Engineer: The target is a bacterial DUF2442 domain-containing protein: MLKVKNVIANDDYTLFVELSDGRSGIFDVKPYLEKGVFTQLQDLSYFKQVKPFFCGIVWPNEQDLSADTLVHGLKQVKAA

The starting antibody Fv, numbered sequentially along each chain: VH: EVKLLESGPGLVAPSESLSITCTISGFSLENAAISWIRQPPGKGLEWLGVIMILNDTYFNSLFKSRLSITRDNSKSQVFLEMDSLQTDDTAMYYCAKRSHKGGLGYWGQGTSVTVSS VL: EIVMTQSPKFMSTSIGDRVNITCKATQNVENQLTWYQQKPGQSPQALIFLISNRYTGVPARFTGSGSGTDFTLTINNVKSEDLADYFCLQIDSAPATFGSGTKLEIK

Here is the predicted structure of the unmutated complex.
């Protein structure tokens, strides 16, 4: 089952995401910021509290995104 | 007040399908993840799967090919479908809401399903 | 999948006693460990979340401790209403897995 190994929130409402199958990249959260409970993510200090959880990522008030959603929207990060 | 209530058929013939409805109140279903759990008579709890806020679903691999979880937010209902029931699928079936505190914080009372020939 | 092993399977105790129920995970589950009480004929009721925090309305005699892979539910000053089955749950990784359960009986 696909799992998020690491997630880092950026100031521009994007996430750096590493998945259990070795994929990694940048995921843009901005399209979700108008969706119901996800509007709370517009507070940047709250947005930065994201953690890996279960089959994806979660914020403290239960906003969640699945690993499958993340992988479908990832932009590959170019190696340095 | 957070409440969940399961409603199911009670008795199912072997090889038939099971449909259970979880009706919720006291919170907005569109903002919640809902899990399904079962408990065979005299046995422990088995996690079946979850439907997440954006409708992604995950299933226990032991049941994966037989399960479907859907919801209708406008009716405040979540639905469990299970195919090809056998007698060892006899159990109490529960829906539960994930808590922001952690874990499955709110459970329904359960609905009994008996699979008999 | 993460296997949660509880011990003891069965415990008989006296009112006023202190009881320890352990839960061991086959891999690190971080702090995603929850304890449940299931009284006869009832659905599970949440007791403890995030290892050591009581849900609202849970008596202070229930305490949780541990970390990573080893967790303990402690019941201090056992009362007759504590007759139940007790289960741990991990939700760090899917599939969510419950402990095998501990039946607590009162002598």
């Amino acid at each position: 089952m696909l799992k998020v190994k690491n997630v880092i929130a950026n100031d521009d409402y994007t996430l750096f995401v590493e998945l259990s199958d070795g994929r990694s990249g940048i995921f843009d959260v901005k399209p979700y910021l108008e969706k119901g409970v996800f509007t709370q993510l517009q507070d940047l200090s709250y947005f930065k509290q994201v953690k890996p959880f279960f089959c994806g990522i979660v914020w403290p008030n239960e906003q969640d995104l699945s690993a499958d959603t993340l992988v479908h929207g990832l932009k590959q990060v170019k190696a340095a | 007040e957070v409440k969940l209530l399961e409603s199911g058929p009670g008795l199912v013939a072997p090889s038939e399908s099971l449909s259970i409805t979880c009706t919720i109140s006291g919170f907005s279903l569109e903002n919640a993840a809902i899990s399904w759990i079962r408990q065979p008579p005299g046995k422990g709890l088995e996690w079946l799967g979850v439907i997440m806020i954006l409708n992604d679903t995950y299933f226990n691999s032991l049941f994966k090919s037989r399960l479907s979880i859907t919801r209708d937010n406008s009716k405040s209902q979540v639905f469990l479908e299970m195919d090809s029931l056998q007698t060892d699928d006899t159990a109490m079936y529960y829906c539960a809401k994930r808590s922001h505190k952690g874990g499955l914080g709110y459970w329904g009372q359960g609905t009994s399903v008996t699979v008999s020939s | 999948e993460i296997v949660m092993t509880q011990s003891p399977k069965f415990m008989s105790t006296s009112i006023g006693d202190r009881v320890n129920i352990t839960c061991k995970a086959t891999q690190n589950v971080e702090n995603q460990l929850t304890w449940y009480q299931q009284k006869p004929g009832q659905s599970p009721q949440a007791l403890i979340f995030l290892i050591s925090n009581r849900y609202t309305g849970v008596p202070a005699r229930f305490t949780g401790s541990g970390s990573g892979t080893d967790f303990t539910l402690t019941i201090n000053n056992v009362k007759s209403e504590d007759l139940a089955d007790y289960f741990c749950l991990q939700i760090d990784s899917a599939p969510a897995t419950f402990g095998s359960g501990t039946k607590l009986e009162i002598k």

Analyst: Every structure and outcome here is predicted, and none rests on a binding measurement.

Engineer: VL D92, in CDR-L3, forms a salt bridge with target K3. What happens to binding with D92T?

Analyst: Predicted binding decreases. Threonine makes a backbone hydrogen bond with target F54, but the bridge is gone, and VH L54 loses target F38. The negative charge probably matters beside that lysine.

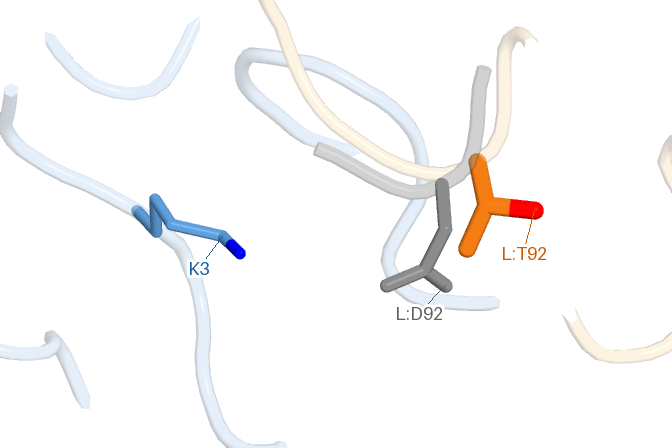
VL D92T beside target K3, with the old side chain gray, the new one orange and target residues blue. Dashes in these pictures mark polar contacts in a single prediction; the text counts only contacts that most of the models share.

Engineer: VH L54, in CDR-H2, rests against target Y32 and F38. How's binding affected by L54Y?

Analyst: Negatively, in the prediction. Tyrosine keeps both neighbors and adds target K35, including a hydrogen bond to its backbone. Those gains don't explain the decline; leucine may simply fit better.

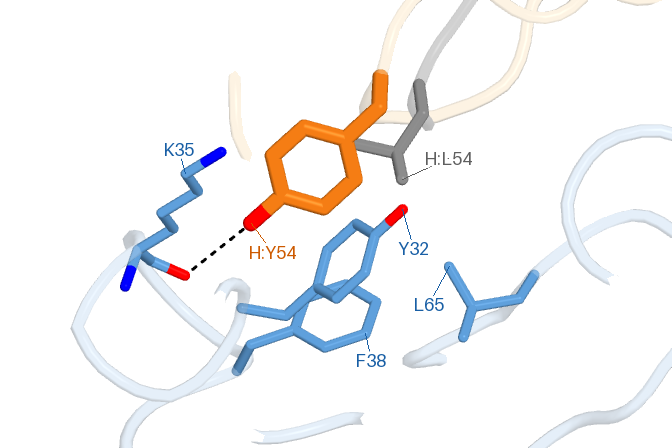
VH L54Y with target Y32, K35, F38 and L65.

Engineer: Nearby, VH D56 hydrogen-bonds to target S66 and T69. Does VH L54M+D56L give the target a stronger partner?

Analyst: No, a far weaker one is predicted. The complex can't be modelled reliably, so the new contacts are unknown. Leucine cannot replace aspartate's side-chain hydrogen bonds, but either swap could be responsible.

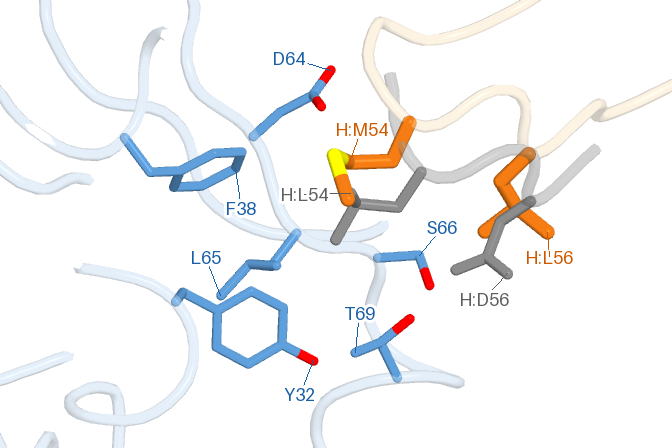
VH L54M+D56L with target Y32, F38, D64, L65, S66 and T69.

Engineer: VH K101, in CDR-H3, has no consistent target contact, while VL S93 hydrogen-bonds to target K3. Would you expect VH K101R + VL S93M to loosen the hold?

Analyst: No, the modelled hold tightens, and this variant becomes the parent. Arginine finds no lasting contact either, methionine only grazes target K3 and F54, and VH K97 loses its salt bridge to target E62. The contacts don't explain the gain.

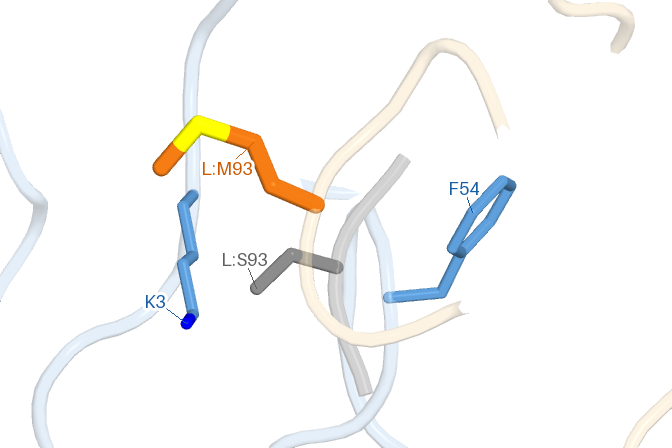
VL S93M with target K3 and F54.

Engineer: VH Y58 lies against target M1, C55, S66 and D68, hydrogen-bonding to the backbone of C55 and D68. VL D92 still pairs with target K3. Is VH Y58G + VL D92Y stronger or weaker than the parent?

Analyst: Weaker, as computed. Glycine just brushes target C55. The new tyrosine contacts target K3 and makes backbone hydrogen bonds there and with F54, while VL M93 also meets K3. The lost salt bridge, the lost packing at VH 58, or both could be the cost.

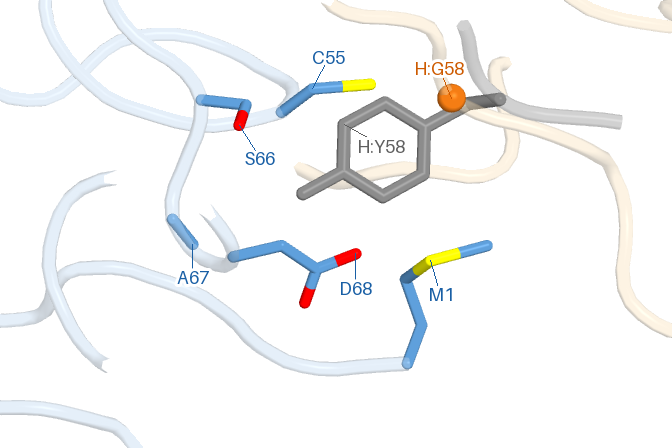
VH Y58G with target M1, C55, S66, A67 and D68.

Engineer: VH R98, in CDR-H3, touches target F53 and forms a salt bridge with D64. After R98I, does the antibody bind more or less avidly?

Analyst: More avidly, the prediction says, so this is the new parent. Isoleucine gives up the bridge but meets both target F53 and F54. VH V50, M52 and I53 also gain contacts with target F54, C55 and Q63, respectively. A nonpolar side chain probably suits the two rings better than a charged one.

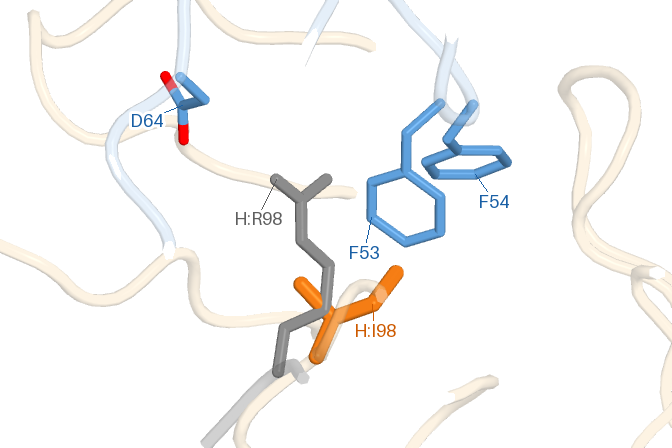
VH R98I with target F53, F54 and D64.

Engineer: VH N31, in CDR-H1, touches target V37. VH Y58 still covers target M1, C55, S66 and D68, hydrogen-bonding to D68. What happens with VH N31I+Y58T?

Analyst: Predicted binding increases, and both swaps join the parent. Isoleucine keeps target V37 and adds E62 and Q63, while threonine retains only M1 and C55. Broader packing at VH 31 may help, though neither swap is isolated. Tyrosine's bonds to target D68 appear dispensable here.

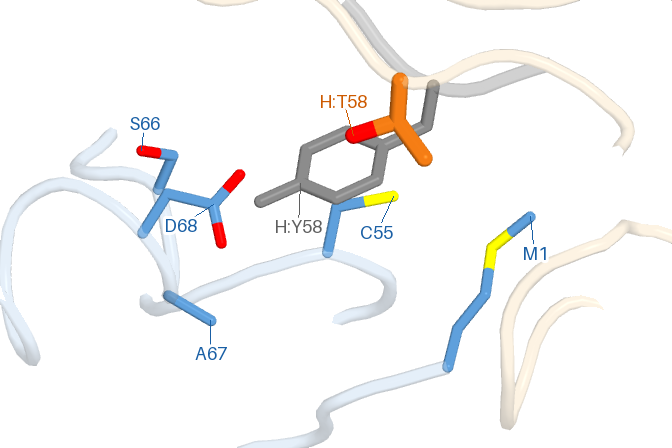
VH Y58T with target M1, C55, S66, A67 and D68.

Engineer: In CDR-L3, VL I91 contacts target F53 and F54, and VL A96 contacts F54. How's binding affected by VL I91W+A96W?

Analyst: Very negatively, by prediction. VL W91 meets only target F53, while W96 meets both rings. VL Q32 loses target F53, and VL D92 loses its backbone hydrogen bond to target K3. Two tryptophans probably overcrowd the space.

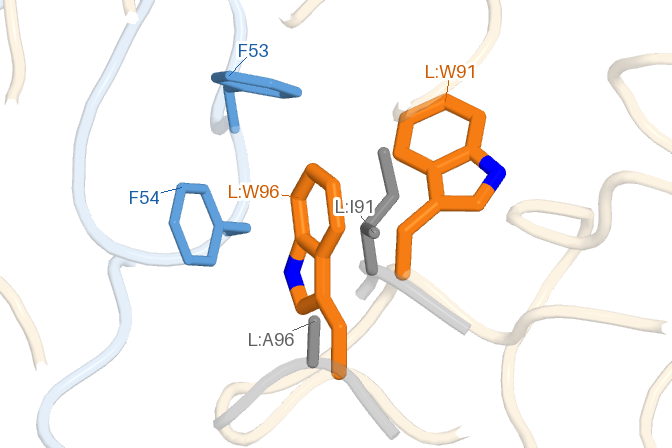
VL I91W+A96W with target F53 and F54.

Engineer: VH H100 touches target F53, V58, P60 and E62, hydrogen-bonding to E62. VL M93 skims target K3 and F54. Does VH H100S + VL M93D make a stronger partner?

Analyst: No, a roughly equivalent one is expected, so the parent stays. Serine touches target V58 and hydrogen-bonds to E62. Aspartate only skims target M1, K3 and F54, and VL P95 loses M1. Neither position seems demanding, though the swaps could offset each other.

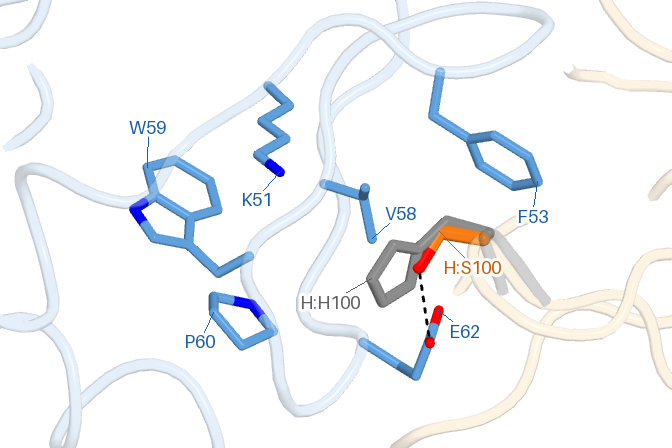
VH H100S with target K51, F53, V58, W59, P60 and E62.

Engineer: VH I98 sits against target F53 and F54, and VL M93 remains at the fringe. Would VH I98M + VL M93D loosen the hold?

Analyst: No, the computed hold is about the same. Methionine keeps only target F54, and VH H100 gains a backbone hydrogen bond to target E62. Aspartate forms no salt bridge with target K3, which may be why its charge brings no evident benefit.

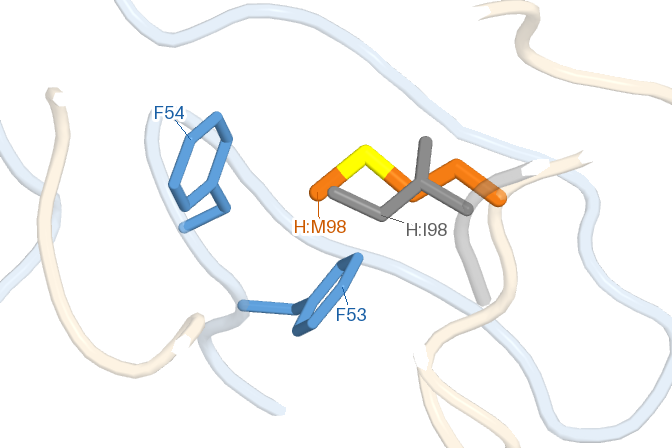
VH I98M with target F53 and F54.

Engineer: VH I53 contacts target F38, Q63 and D64, with a backbone hydrogen bond to D64. VL A96 touches target F54. Is VH I53V + VL A96T stronger or weaker?

Analyst: Weaker, in the model. Valine loses target Q63, while threonine keeps F54. VH D56 and H100 gain hydrogen bonds, but VL Q32 loses target F53, VL I91 loses F54, and VL D92 loses its backbone bond to K3. As with the tryptophans, enlarging VL 96 may disturb its neighbors, though the shorter valine could also contribute.

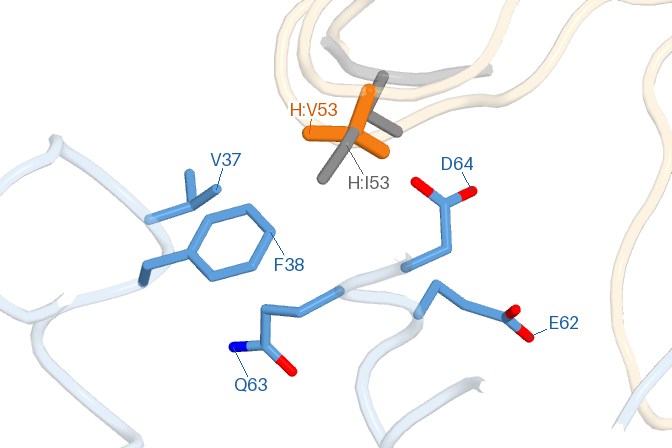
VH I53V with target V37, F38, E62, Q63 and D64.

Engineer: VL D92 holds target K3 through a salt bridge and a backbone hydrogen bond. After D92E, is binding more or less avid?

Analyst: Apparently neither; predicted binding hardly changes. Glutamate preserves both interactions, although VH I98 loses target F53. Given the threonine and tyrosine variants, charge seems to matter more here than length.

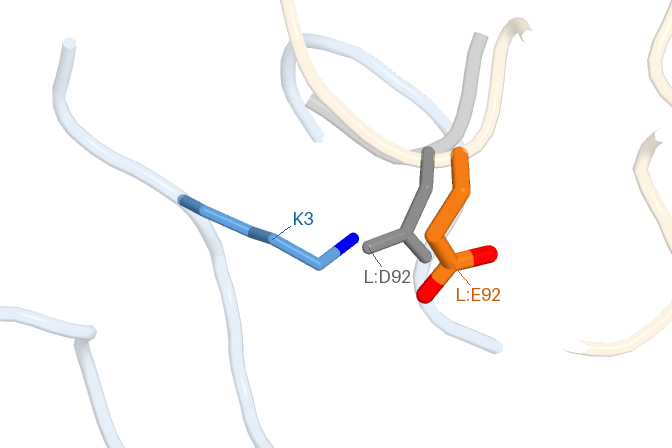
VL D92E with target K3.

Engineer: Back to VH H100, against target F53, V58, P60 and E62. What happens with H100S alone?

Analyst: Predicted binding stays about level. This time serine touches only target F53, with no hydrogen bond to E62. Histidine's wider contacts therefore seem to add little.

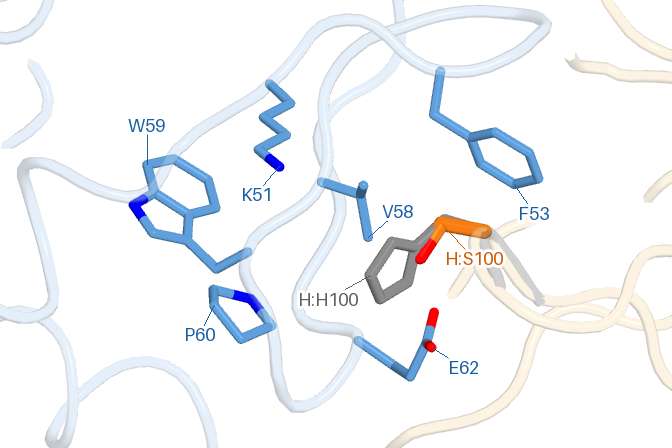
VH H100S with target K51, F53, V58, W59, P60 and E62.

Engineer: And VH I98, against target F53 and F54: how's binding affected by I98M alone?

Analyst: It isn't, really, as modelled. Methionine again keeps only target F54, and VH H100 gains the backbone bond to target E62. Either nonpolar side chain seems adequate. Since this swap and VH H100S are each neutral alone, VL M93D is probably neutral too.

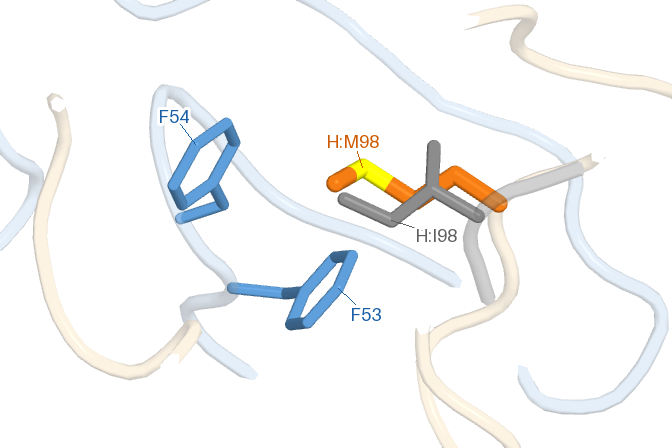
VH I98M with target F53 and F54.

Engineer: VH L54 still lies against target Y32 and F38. Does L54P make a stronger partner?

Analyst: No, a far weaker one is expected. Proline keeps no consistent contact with the target. It probably lacks leucine's reach, and its ring may distort CDR-H2.

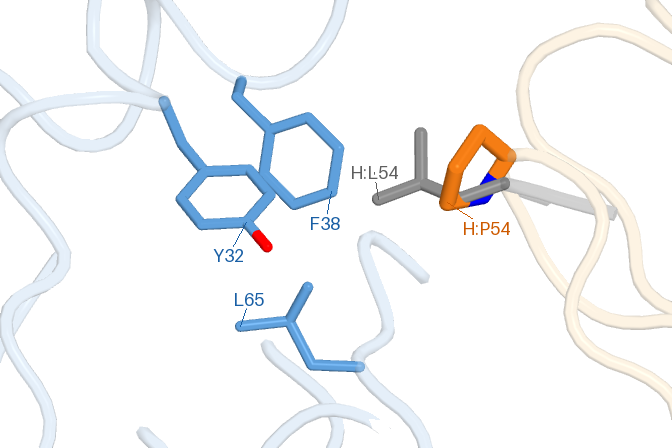
VH L54P with target Y32, F38 and L65.

Engineer: Which design comes out best?

Analyst: The parent carrying VH N31I+Y58T+R98I+K101R and VL S93M. It is predicted to bind far better than the start, with a confidently modelled interface: VH: EVKLLESGPGLVAPSESLSITCTISGFSLEIAAISWIRQPPGKGLEWLGVIMILNDTTFNSLFKSRLSITRDNSKSQVFLEMDSLQTDDTAMYYCAKISHRGGLGYWGQGTSVTVSS VL: EIVMTQSPKFMSTSIGDRVNITCKATQNVENQLTWYQQKPGQSPQALIFLISNRYTGVPARFTGSGSGTDFTLTINNVKSEDLADYFCLQIDMAPATFGSGTKLEIK

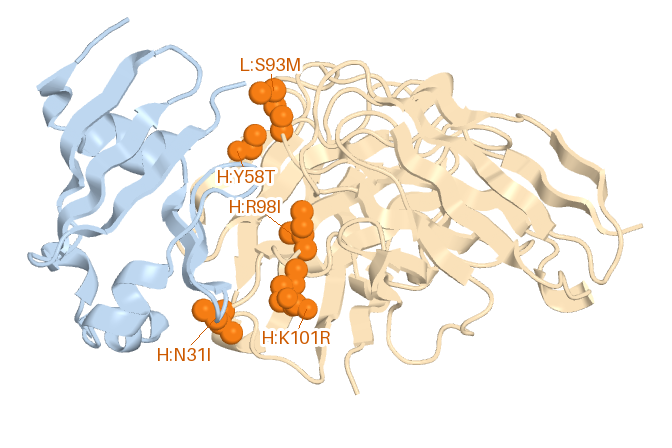
The whole final complex, with the target pale blue, the antibody pale orange and side chains that differ from the start as orange spheres.

Engineer: What does this target want from a binder?

Analyst: The predictions favor nonpolar side chains around target F53 and F54: isoleucine or methionine at VH 98, alongside VH W47, VL I91 and a small VL A96. They favor leucine at VH 54 against target Y32 and F38, and aspartate or glutamate at VL 92 for target K3.

Along target E62 to S66, the best design uses VH I31, M52, I53 and D56, the last hydrogen-bonding to S66 and T69. VH T58 covers target M1 and C55. None of these is tested alone, so their individual roles are less certain. VH 100 accepts serine, and VL 93 appears tolerant.

The predictions argue against removing the charge at VL 92, returning arginine to VH 98, replacing VH L54 with tyrosine or proline, and crowding VL 91 and 96 with tryptophans.